Biochemist: The target is a helix-turn-helix protein, and the binder is an antibody Fv, a heavy and a light chain.
Target sequence: MNNNTSLEQSIVKRLSEYRRLSGVTQEELATRIGTKQPVISEFERMMNPPTLGFIERVANALGVEIKIRIQPGHTDDIYGGS
Starting heavy and light chains: VH: QVQLVQSGAEVKKPGSSVKVSCKASGGTLSNYYISWVRQAPGQGLEWMGWIFTTYGTTNYAQKFQGRVIITADESSNTAYMELNSLKSEDTAVYYCAKHLRDDDEDSDFIVIIGLDIWGQGTMVTVSS VL: DIVLTQTPLSLPVSLGDQASISCRSSQSVLNILGDNQLHWYLQKPGQSPKLLIYKVSDRFSGVPDRFSGSGSGTDFTLKISRVEAEDLGVYFCSQLTPGQPATFGAGTKLELK

Predicted structure:
């Protein structure tokens, strides 16, 4: 697994959590985006890696925008068999 | 600073439709959340829905679901609200307004908050 | 829907008075970031509403420091330390949480005695 999968998973989990705590159903979110409920369900279960554009549509439909900060890299810590 | 300039007053018959425009000047309409809020004479404010202009994502109040269509045209820098099947109780001033964005440095999200820029309002009168 | 109850509905004052307007929400207005999405507007006669306070207590640009907001839980207050003639009009609280339709209080008319 690479960092892109872990990043996408973190973003999707955060958006899914925000949707649930906001009381917005998957069906309502789908309506806002102009899609169908199974598409949201598959997105939240990470059935396939989502596009960045779809992530943005989900966020905007919840009234939020994702911030991405690019930082200088550090040597990965592989200490302890990670 | 962006200003929102709305189309002029309209007089409509019951059963017809109205489409109010909201043009951004002094800036672009891109990447905005635009709400439509109405105010019947002598009454309070009633939220109708919002649009995120870039993707056309909409969120409508349940009361207006099926009667309201909110759109945005970035090429003309204009948002629109269309209200169908008009009744006399739809007589009101209709406002467009832009949401303020809260970009807290410590947060992973930018969140929309209150309405910081309002159009001048458009009076729509529905009478037989 | 989140109901916002404003009191009083009419608040007669003399210029220079302190004024206090209450807004009570029927349920929490917290978002996931921990901010209360409770905002205040002033509408002067014949004008569009203008944003005064957002997120309970943050003054919008250009709003004088005689306006202050406070509150927690479901109880929120707008205070004006010394009312000026330009402050007369109708004050609305509003909420915007992502899972709920945006709603407004019924308004409080600040008017001269």
């Amino acid at each position: 697994m690479n960092n892109n999968t872990s990043l996408e998973q973190s973003i999707v989990k955060r958006l899914s959590e925000y949707r649930r705590l906001s009381g917005v159903t998957q069906e309502e979110l789908a309506t806002r985006i102009g899609t169908k409920q199974p598409v949201i369900s598959e997105f939240e279960r990470m059935m396939n890696p989502p596009t960045l554009g779809f992530i943005e549509r989900v966020a905007n439909a919840l009234g939020v925008e994702i911030k991405i900060r690019i930082q200088p890299g550090h040597t990965d810590d592989i200490y302890g068999g990670s | 600073q962006v200003q929102l300039v709305q189309s002029g007053a309209e007089v409509k018959k019951p059963g017809s439709s109205v489409k109010v425009s909201c043009k951004a000047s002094g800036g672009t309409l891109s990447n905005y959340y635009i709400s439509w809020v109405r105010q019947a004479p002598g009454q309070g404010l009633e939220w109708m829905g919002w649009i995120f202009t870039t993707y056309g994502t909409t969120n409508y109040a349940q009361k207006f679901q099926g009667r309201v269509i909110i759109t945005a045209d970035e090429s003309s820098n204009t948002a629109y609200m269309e209200l169908n099947s008009l009744k006399s109780e739809d007589t009101a001033v209709y406002y467009c307004a832009k949401h303020l964005r809260d970009d807290d440095e410590d947060s992973d999200f930018i969140v929309i908050i209150g309405l910081d820029i309002w159009g001048q309002g458009t009076m729509v009168t529905v009478s037989s | 829907d989140i109901v916002l109850t404003q009191t009083p509905l009419s608040l007669p004052v003399s210029l220079g008075d302190q004024a206090s307007i209450s807004c009570r929400s029927s349920q929490s207005v917290l978002n996931i970031l921990g901010d209360n999405q409770l905002h205040w507007y002033l509408q002067k006669p014949g004008q569009s509403p203008k944003l005064l306070i957002y997120k309970v207590s943050d003054r919008f640009s250009g709003v004088p420091d005689r306006f202050s907001g406070s509150g927690s839980g479901t109880d929120f207050t707008l205070k004006i330390s010394r009312v000026e003639a330009e402050d007369l009009g109708v004050y609305f609280c509003s909420q915007l949480t992502p899972g709920q339709p945006a709603t407004f209080g019924a308004g409080t008319k600040l008017e001269l005695k």
Residues are numbered sequentially along each chain. The structures are predicted, and each outcome comes from comparing how a structure prediction model scores the interfaces, so nothing here is measured. Round 1 makes one change to the starting design, Q100L in light CDR-L3. What does it do?

Structural biologist: It is predicted to bind about as well as the incumbent, which stays as it is. Gln100 has no steady contact with the target, and Leu100 only grazes target Ser22 and Val24. A greasy side chain probably gains little from so light a touch.

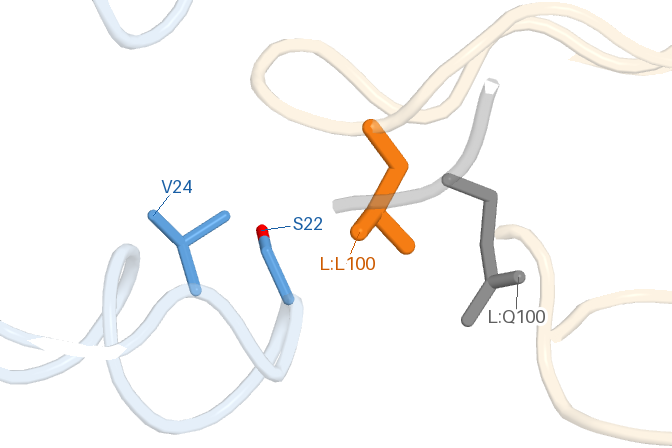
Light-chain Q100L near target Ser22 and Val24, with the old side chain in gray, the new one in orange and the target's residues in blue. Here and below, any dashes link polar atoms that lie close in one sampled model; some don't hold up in repeat predictions, and the text doesn't count them.

Biochemist: Round 2 puts four changes in the heavy chain: N59R in CDR-H2, and E105L/F109Y/I110V in CDR-H3. How does the set fare?

Structural biologist: It is predicted to bind far worse, so the incumbent stands. Asn59 packs against target Arg32, Glu105 hydrogen-bonds through its backbone to Arg69, and Phe109 sits among Arg14, Leu15, Val64 and Ile66. Ile110 pairs backbone to backbone with Glu65 and packs on Glu65 and Lys67. With the changes, the model no longer places the complex reliably, so there are no new contacts to read. Arg59 facing Arg32 may add charge repulsion, but four changes together can't be separated.

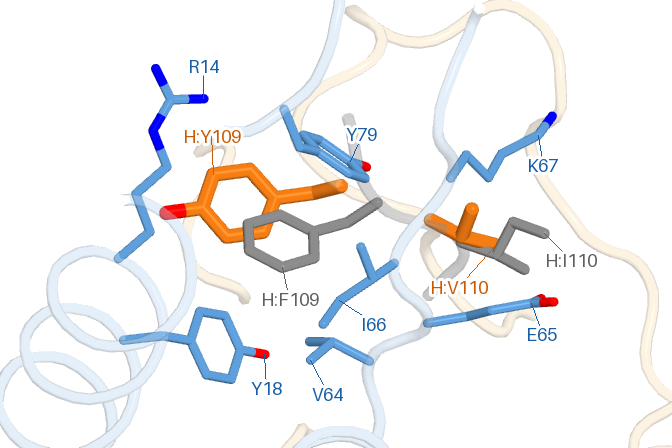
Heavy-chain F109Y and I110V, with target residues including Arg14, Tyr18, Val64, Glu65 and Ile66.

Biochemist: Round 3 combines heavy Y33Q in CDR-H1, Y55H in CDR-H2 and R101K in CDR-H3 with light G99F in CDR-L3. Better or worse?

Structural biologist: Worse, by prediction, and the incumbent is kept. Tyr33 packs on target Asn60 and Gly63 and hydrogen-bonds to Asn60; Gln33 holds nothing steadily. His55 keeps its predecessor's contacts with Glu56 and Arg57, and Lys101 keeps the salt bridge to Glu65. On the light chain, Phe99 packs on Ser22 but gives up Gly99's backbone pairing with it. The lost aromatic contact at 33 is a plausible cause, though not an isolated one.

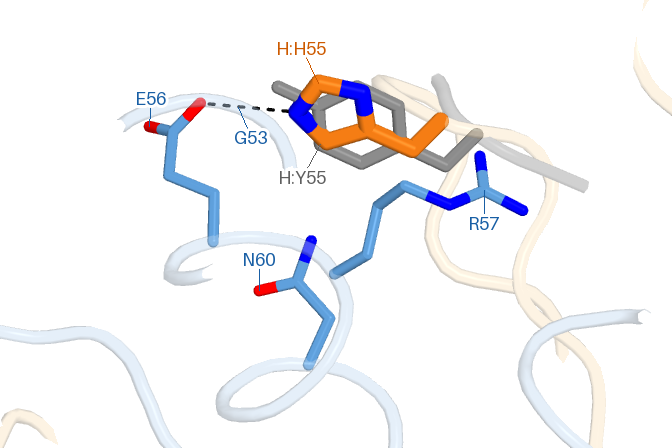
Heavy-chain Y55H beside target Glu56, Arg57 and Asn60.

Biochemist: Round 4 is a single change in heavy CDR-H3, D106G. Does removing that side chain matter?

Structural biologist: Hardly: predicted binding is about the same, and the incumbent remains. Asp106 only brushes target Arg69, and Gly106 makes no steady contact. So slight an interaction probably contributes little, despite the opposite charges.

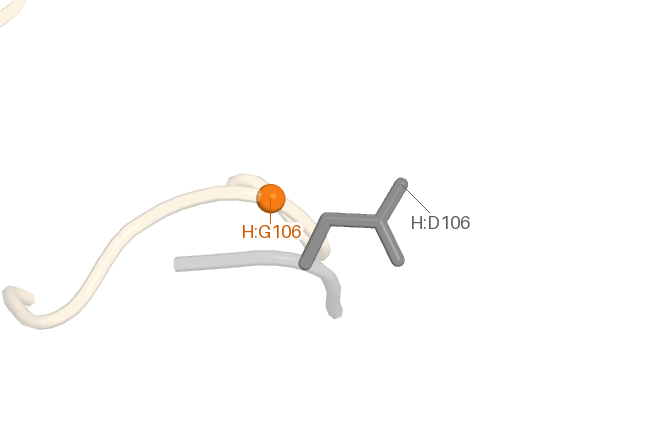
Heavy-chain D106G, with no target residue close enough to be drawn.

Biochemist: Round 5 brings heavy T53P in CDR-H2, heavy I110K/I112N in CDR-H3 and light L33N in CDR-L1. What happens?

Structural biologist: No real change in predicted binding, so the incumbent stays. Lys110 keeps Ile110's backbone pairing with target Glu65 and its packing on Glu65 and Lys67, and adds a salt bridge to Glu65. Asn112 preserves Ile112's pairing and packing with Gly63. Positions 53 and 33 have no steady contact before or after, while light Ile32 loses its packing on Leu21. The new salt bridge may be offset by that loss or by Lys110's closeness to Lys67.

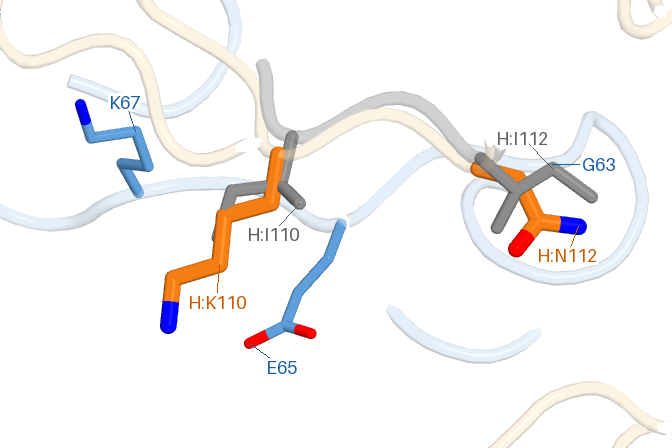
Heavy-chain I110K and I112N, with target Gly63, Glu65 and Lys67.

Biochemist: Round 6 changes three CDR-H3 residues on the heavy chain, R101Y/S107N/I112V. And the result?

Structural biologist: Predicted binding is far worse; the incumbent holds. Arg101 forms a salt bridge with target Glu65, Ser107 hydrogen-bonds through its backbone to Lys67 and Arg69, and Ile112 pairs with and packs on Gly63. The changed complex has no dependable placement. Tyr101 cannot supply the positive charge that faces Glu65, a likely but unproven contributor.

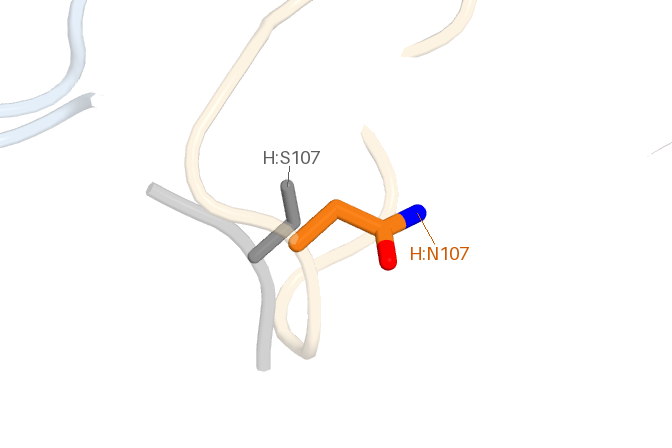
Heavy-chain S107N, with no target residue close enough to be drawn.

Biochemist: Round 7 tests F109Y in heavy CDR-H3 by itself. What does one hydroxyl do?

Structural biologist: It is predicted to bind far worse, and the incumbent is unchanged. Phe109 packs on target Arg14, Leu15, Val64 and Ile66; with Tyr109 the model loses confidence in the whole arrangement. The likely reason is that the added polar group suits this largely greasy pocket poorly. Here the effect belongs to one change.

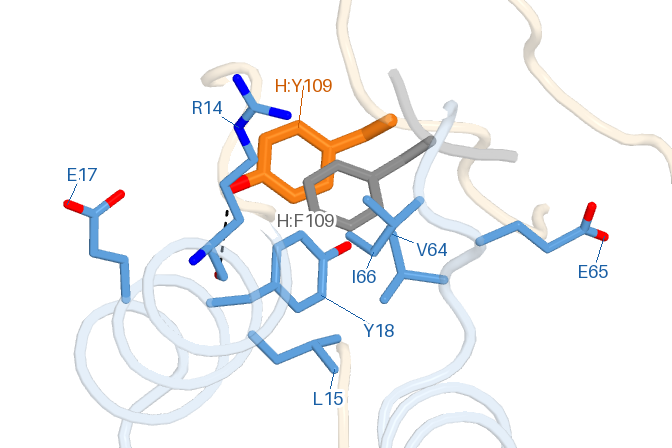
Heavy-chain F109Y among target residues including Arg14, Leu15, Tyr18, Val64 and Ile66.

Biochemist: Round 8 has four heavy-chain changes: Y33N in CDR-H1, W50M/Y55Q in CDR-H2 and I112T in CDR-H3. How do they do together?

Structural biologist: Together they are predicted to bind worse, so the incumbent stays. Asn33 swaps Tyr33's contacts with target Asn60 and Gly63 for a hydrogen bond to Glu65. Met50 loses Trp50's packing on Ala61, Gln55 keeps only Arg57 of the Glu56 and Arg57 pair, and Thr112 pairs with Gly63 without packing on it. Light Pro98 also loses Ser22 and its backbone hydrogen bond to Arg32. Fewer aromatic contacts probably hurt, and small gains by heavy Phe52 and Thr57 don't compensate.

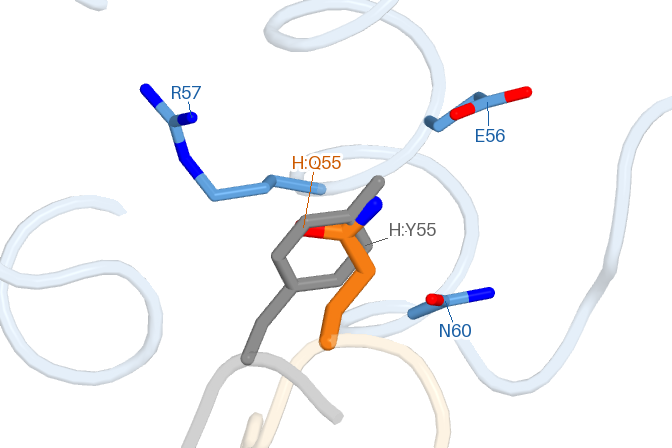
Heavy-chain Y55Q beside target Glu56, Arg57 and Asn60.

Biochemist: Round 9 pairs N59S in heavy CDR-H2 with R101M/D104E/I110Q in heavy CDR-H3. Where does that land?

Structural biologist: Far below the incumbent in predicted binding, so nothing carries forward. The affected contacts are Asn59 on target Arg32, Arg101's salt bridge to Glu65, Asp104's backbone hydrogen bond to Lys67 and Ile110's contacts with Glu65 and Lys67. None can be traced afterwards, because the predicted pose is unreliable. Uncharged Met101 would forfeit the salt bridge, which may be part of the problem.

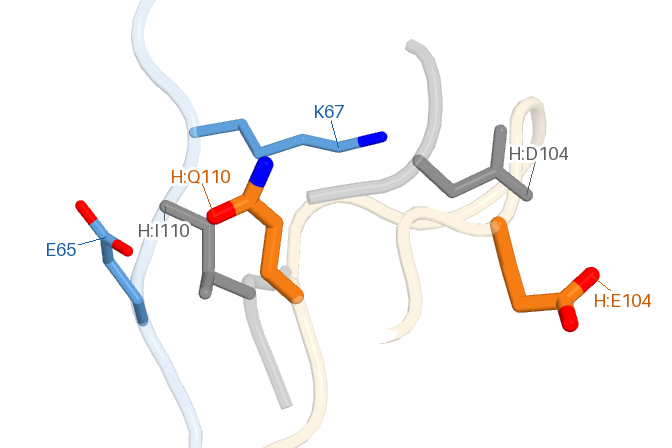
Heavy-chain I110Q and D104E, with target Glu65 and Lys67.

Biochemist: Round 10 joins heavy R101Y/D106P in CDR-H3 with light I32L in CDR-L1 and P98L in CDR-L3. What is the verdict?

Structural biologist: Predicted binding is again far worse, and the incumbent survives. Light Ile32 packs on target Glu17, Tyr18 and Leu21, while light Pro98 packs on Tyr18 and Ser22 and hydrogen-bonds through its backbone to Arg32. No trustworthy interface remains to compare. Losing Arg101's charge opposite Glu65 is again a candidate, but the light-chain changes and Pro106 are equally unseparated.

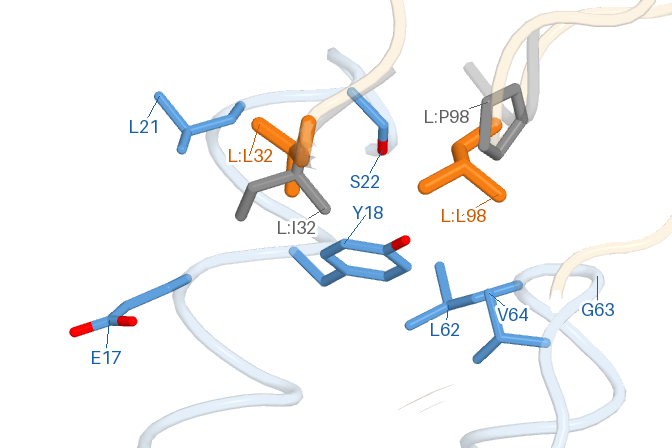
Light-chain P98L and I32L, with target residues including Glu17, Tyr18, Leu21 and Ser22.

Biochemist: Round 11 carries T58V in heavy CDR-H2 and D104L/D106V/I110N in heavy CDR-H3. Any better?

Structural biologist: No, it is predicted to bind far worse, and the incumbent stays put. Thr58 and Asp106 make only marginal contact, with target Arg32 and Arg69. Asp104 has its backbone hydrogen bond to Lys67, and Ile110 has its pairing and packing at Glu65 and Lys67. The model settles on no clear pose. Polar Asn110 may cover that strand less well than isoleucine, but the contacts can't confirm it.

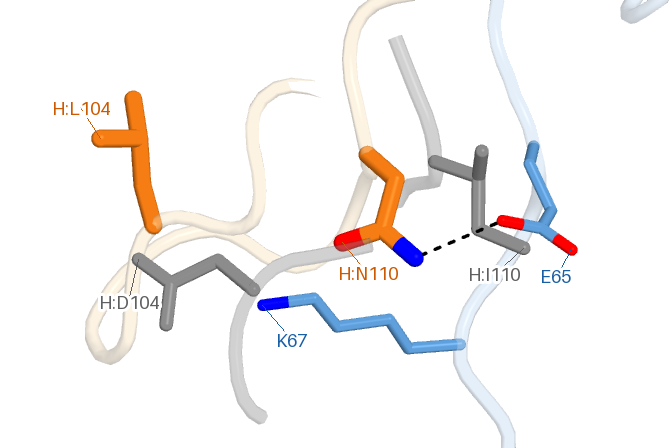
Heavy-chain I110N and D104L, with target Glu65 and Lys67.

Biochemist: Round 12 trims the heavy chain with F52A in CDR-H2 and F109V/I112N in CDR-H3. Does the smaller set hold?

Structural biologist: It is predicted to bind better, and all three changes enter the incumbent. Ala52 still packs on target Asn60, as Phe52 does. Val109 leaves Arg14, Leu15 and Ile66 but keeps Val64 and adds Tyr18. Asn112 retains the backbone pairing with Gly63 and swaps packing for a hydrogen bond to Glu65. Heavy Asp108 also gains a hydrogen bond to Tyr18, and light Ile32 packs on Ser22. Valine probably works at 109 because it stays nonpolar, but the credit is shared.

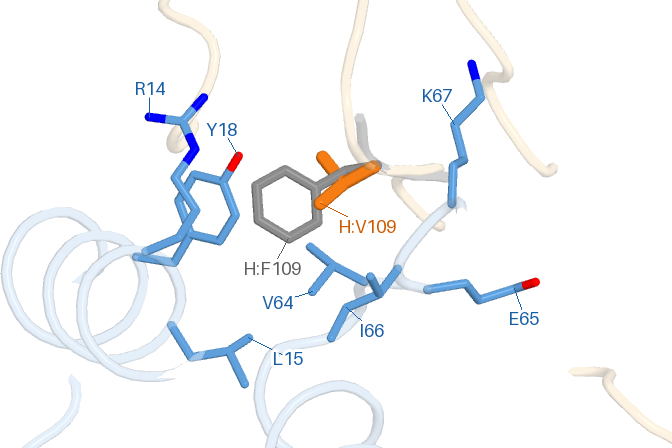
Heavy-chain F109V, with target residues including Arg14, Leu15, Tyr18, Val64 and Ile66.

Biochemist: Round 13 adds one change to that incumbent, D104R in heavy CDR-H3. What does reversing the charge do?

Structural biologist: It is predicted to bind better, so Arg104 is carried forward. Yet the listed contact is identical: residue 104 hydrogen-bonds through its backbone to target Lys67 before and after. The gain is isolated to this change, but the contacts don't explain it.

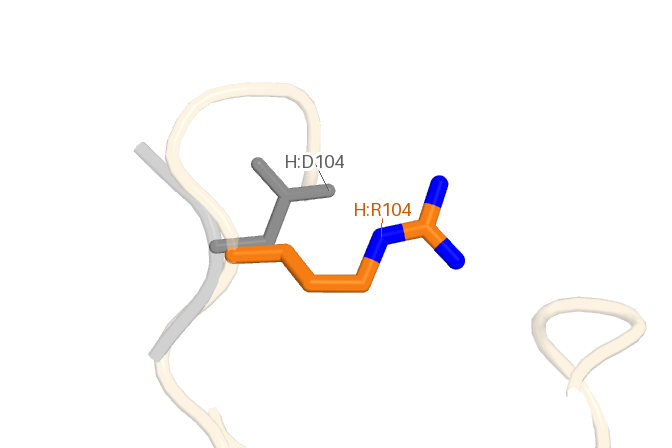
Heavy-chain D104R, with no target residue close enough to be drawn.

Biochemist: Round 14 combines heavy Y55T/N59Q in CDR-H2 with light P98H/G99M in CDR-L3. How does this group compare?

Structural biologist: Better than the incumbent, by prediction, and all four changes are kept. Thr55 packs on target Glu56, Arg57 and Asn60 and hydrogen-bonds to Asn60, replacing Tyr55's hydrogen bond to Glu56. Gln59 still packs on Arg32. His98 keeps the backbone hydrogen bond to Arg32 but trades Ser22 for Gly63, while Met99 packs on Ser22 in place of Gly99's backbone pairing. Heavy Thr57 gains Ile33 and Arg57, and light Leu33 gains Tyr18. The broader packing probably helps, without showing which change matters most.

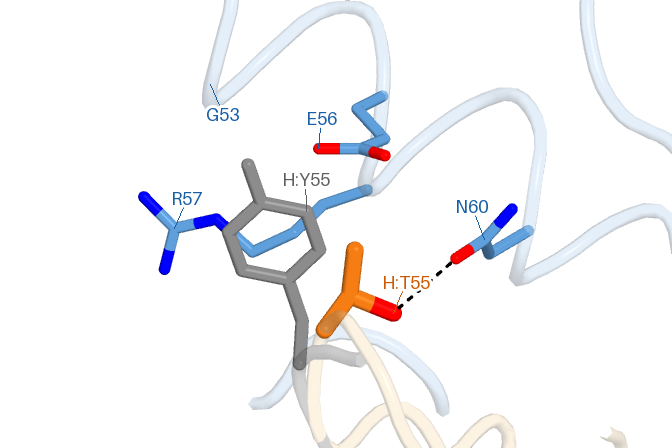
Heavy-chain Y55T beside target Glu56, Arg57 and Asn60.

Biochemist: Round 15 changes heavy I110T in CDR-H3 and returns light CDR-L3 to its earlier residues with H98P/M99G. What follows?

Structural biologist: It is predicted to bind worse, so the incumbent keeps Ile110, His98 and Met99. Thr110 retains the backbone pairing with target Glu65 but loses the packing on Glu65 and Lys67. Pro98 and Gly99 recover their old contacts with Ser22, while His98's packing on Gly63 and light Leu33's on Tyr18 disappear. Less nonpolar surface is a reasonable explanation, shared among the three.

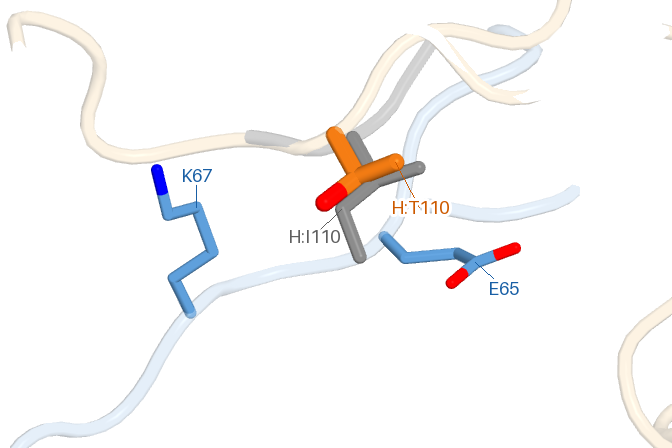
Heavy-chain I110T, with target Glu65 and Lys67.

Biochemist: Which design ends up best, then?

Structural biologist: The one from round 14, predicted to bind far better than the start. It carries heavy F52A/Y55T/N59Q/D104R/F109V/I112N and light P98H/G99M.
Final heavy and light chains: VH: QVQLVQSGAEVKKPGSSVKVSCKASGGTLSNYYISWVRQAPGQGLEWMGWIATTTGTTQYAQKFQGRVIITADESSNTAYMELNSLKSEDTAVYYCAKHLRDDREDSDVIVNIGLDIWGQGTMVTVSS VL: DIVLTQTPLSLPVSLGDQASISCRSSQSVLNILGDNQLHWYLQKPGQSPKLLIYKVSDRFSGVPDRFSGSGSGTDFTLKISRVEAEDLGVYFCSQLTHMQPATFGAGTKLELK

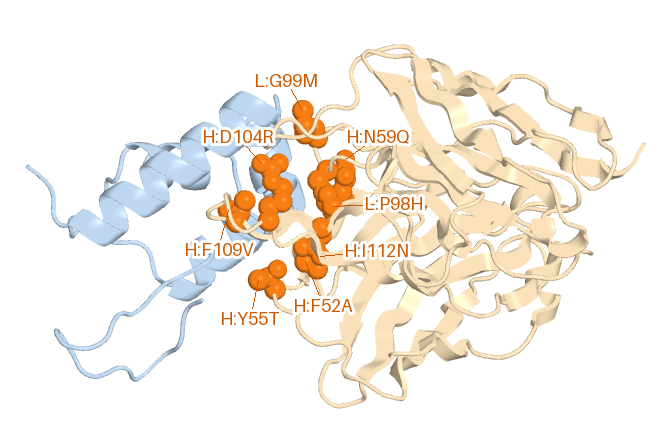
The whole final complex, with the target in pale blue, the binder in pale orange and the side chains that differ from the start as orange spheres.

Biochemist: What does this target want from a binder?

Structural biologist: The predictions favor a heavy CDR-H3 that lies along target residues 63 to 67. Position 109 wants a nonpolar side chain: valine sits in the improved set, while tyrosine alone is very costly. Position 101 favors a positive charge facing Glu65; tyrosine and methionine appear only in failing groups, and lysine keeps the bridge in a group that still ranks worse. Asn112 is acceptable in two groups and Arg104 helps by itself, for reasons unseen. At 110, isoleucine remains the safest choice. Lysine is tolerated, whereas valine, threonine, glutamine and asparagine all appear in weaker groups.

Biochemist: And outside that loop?

Structural biologist: Keep heavy Tyr33 and Trp50 against Asn60, Gly63 and Ala61, since the groups that replace them rank worse. Small side chains suit 52 and 55 near Asn60, and Gln59 suits Arg32, where an arginine risks repulsion. On the light chain, Ile32 with His98 and Met99 covers the Tyr18 to Ser22 helix and Gly63. Most of these lessons come from grouped changes, so they are leads to test singly, and whether any of these designs really binds is unknown.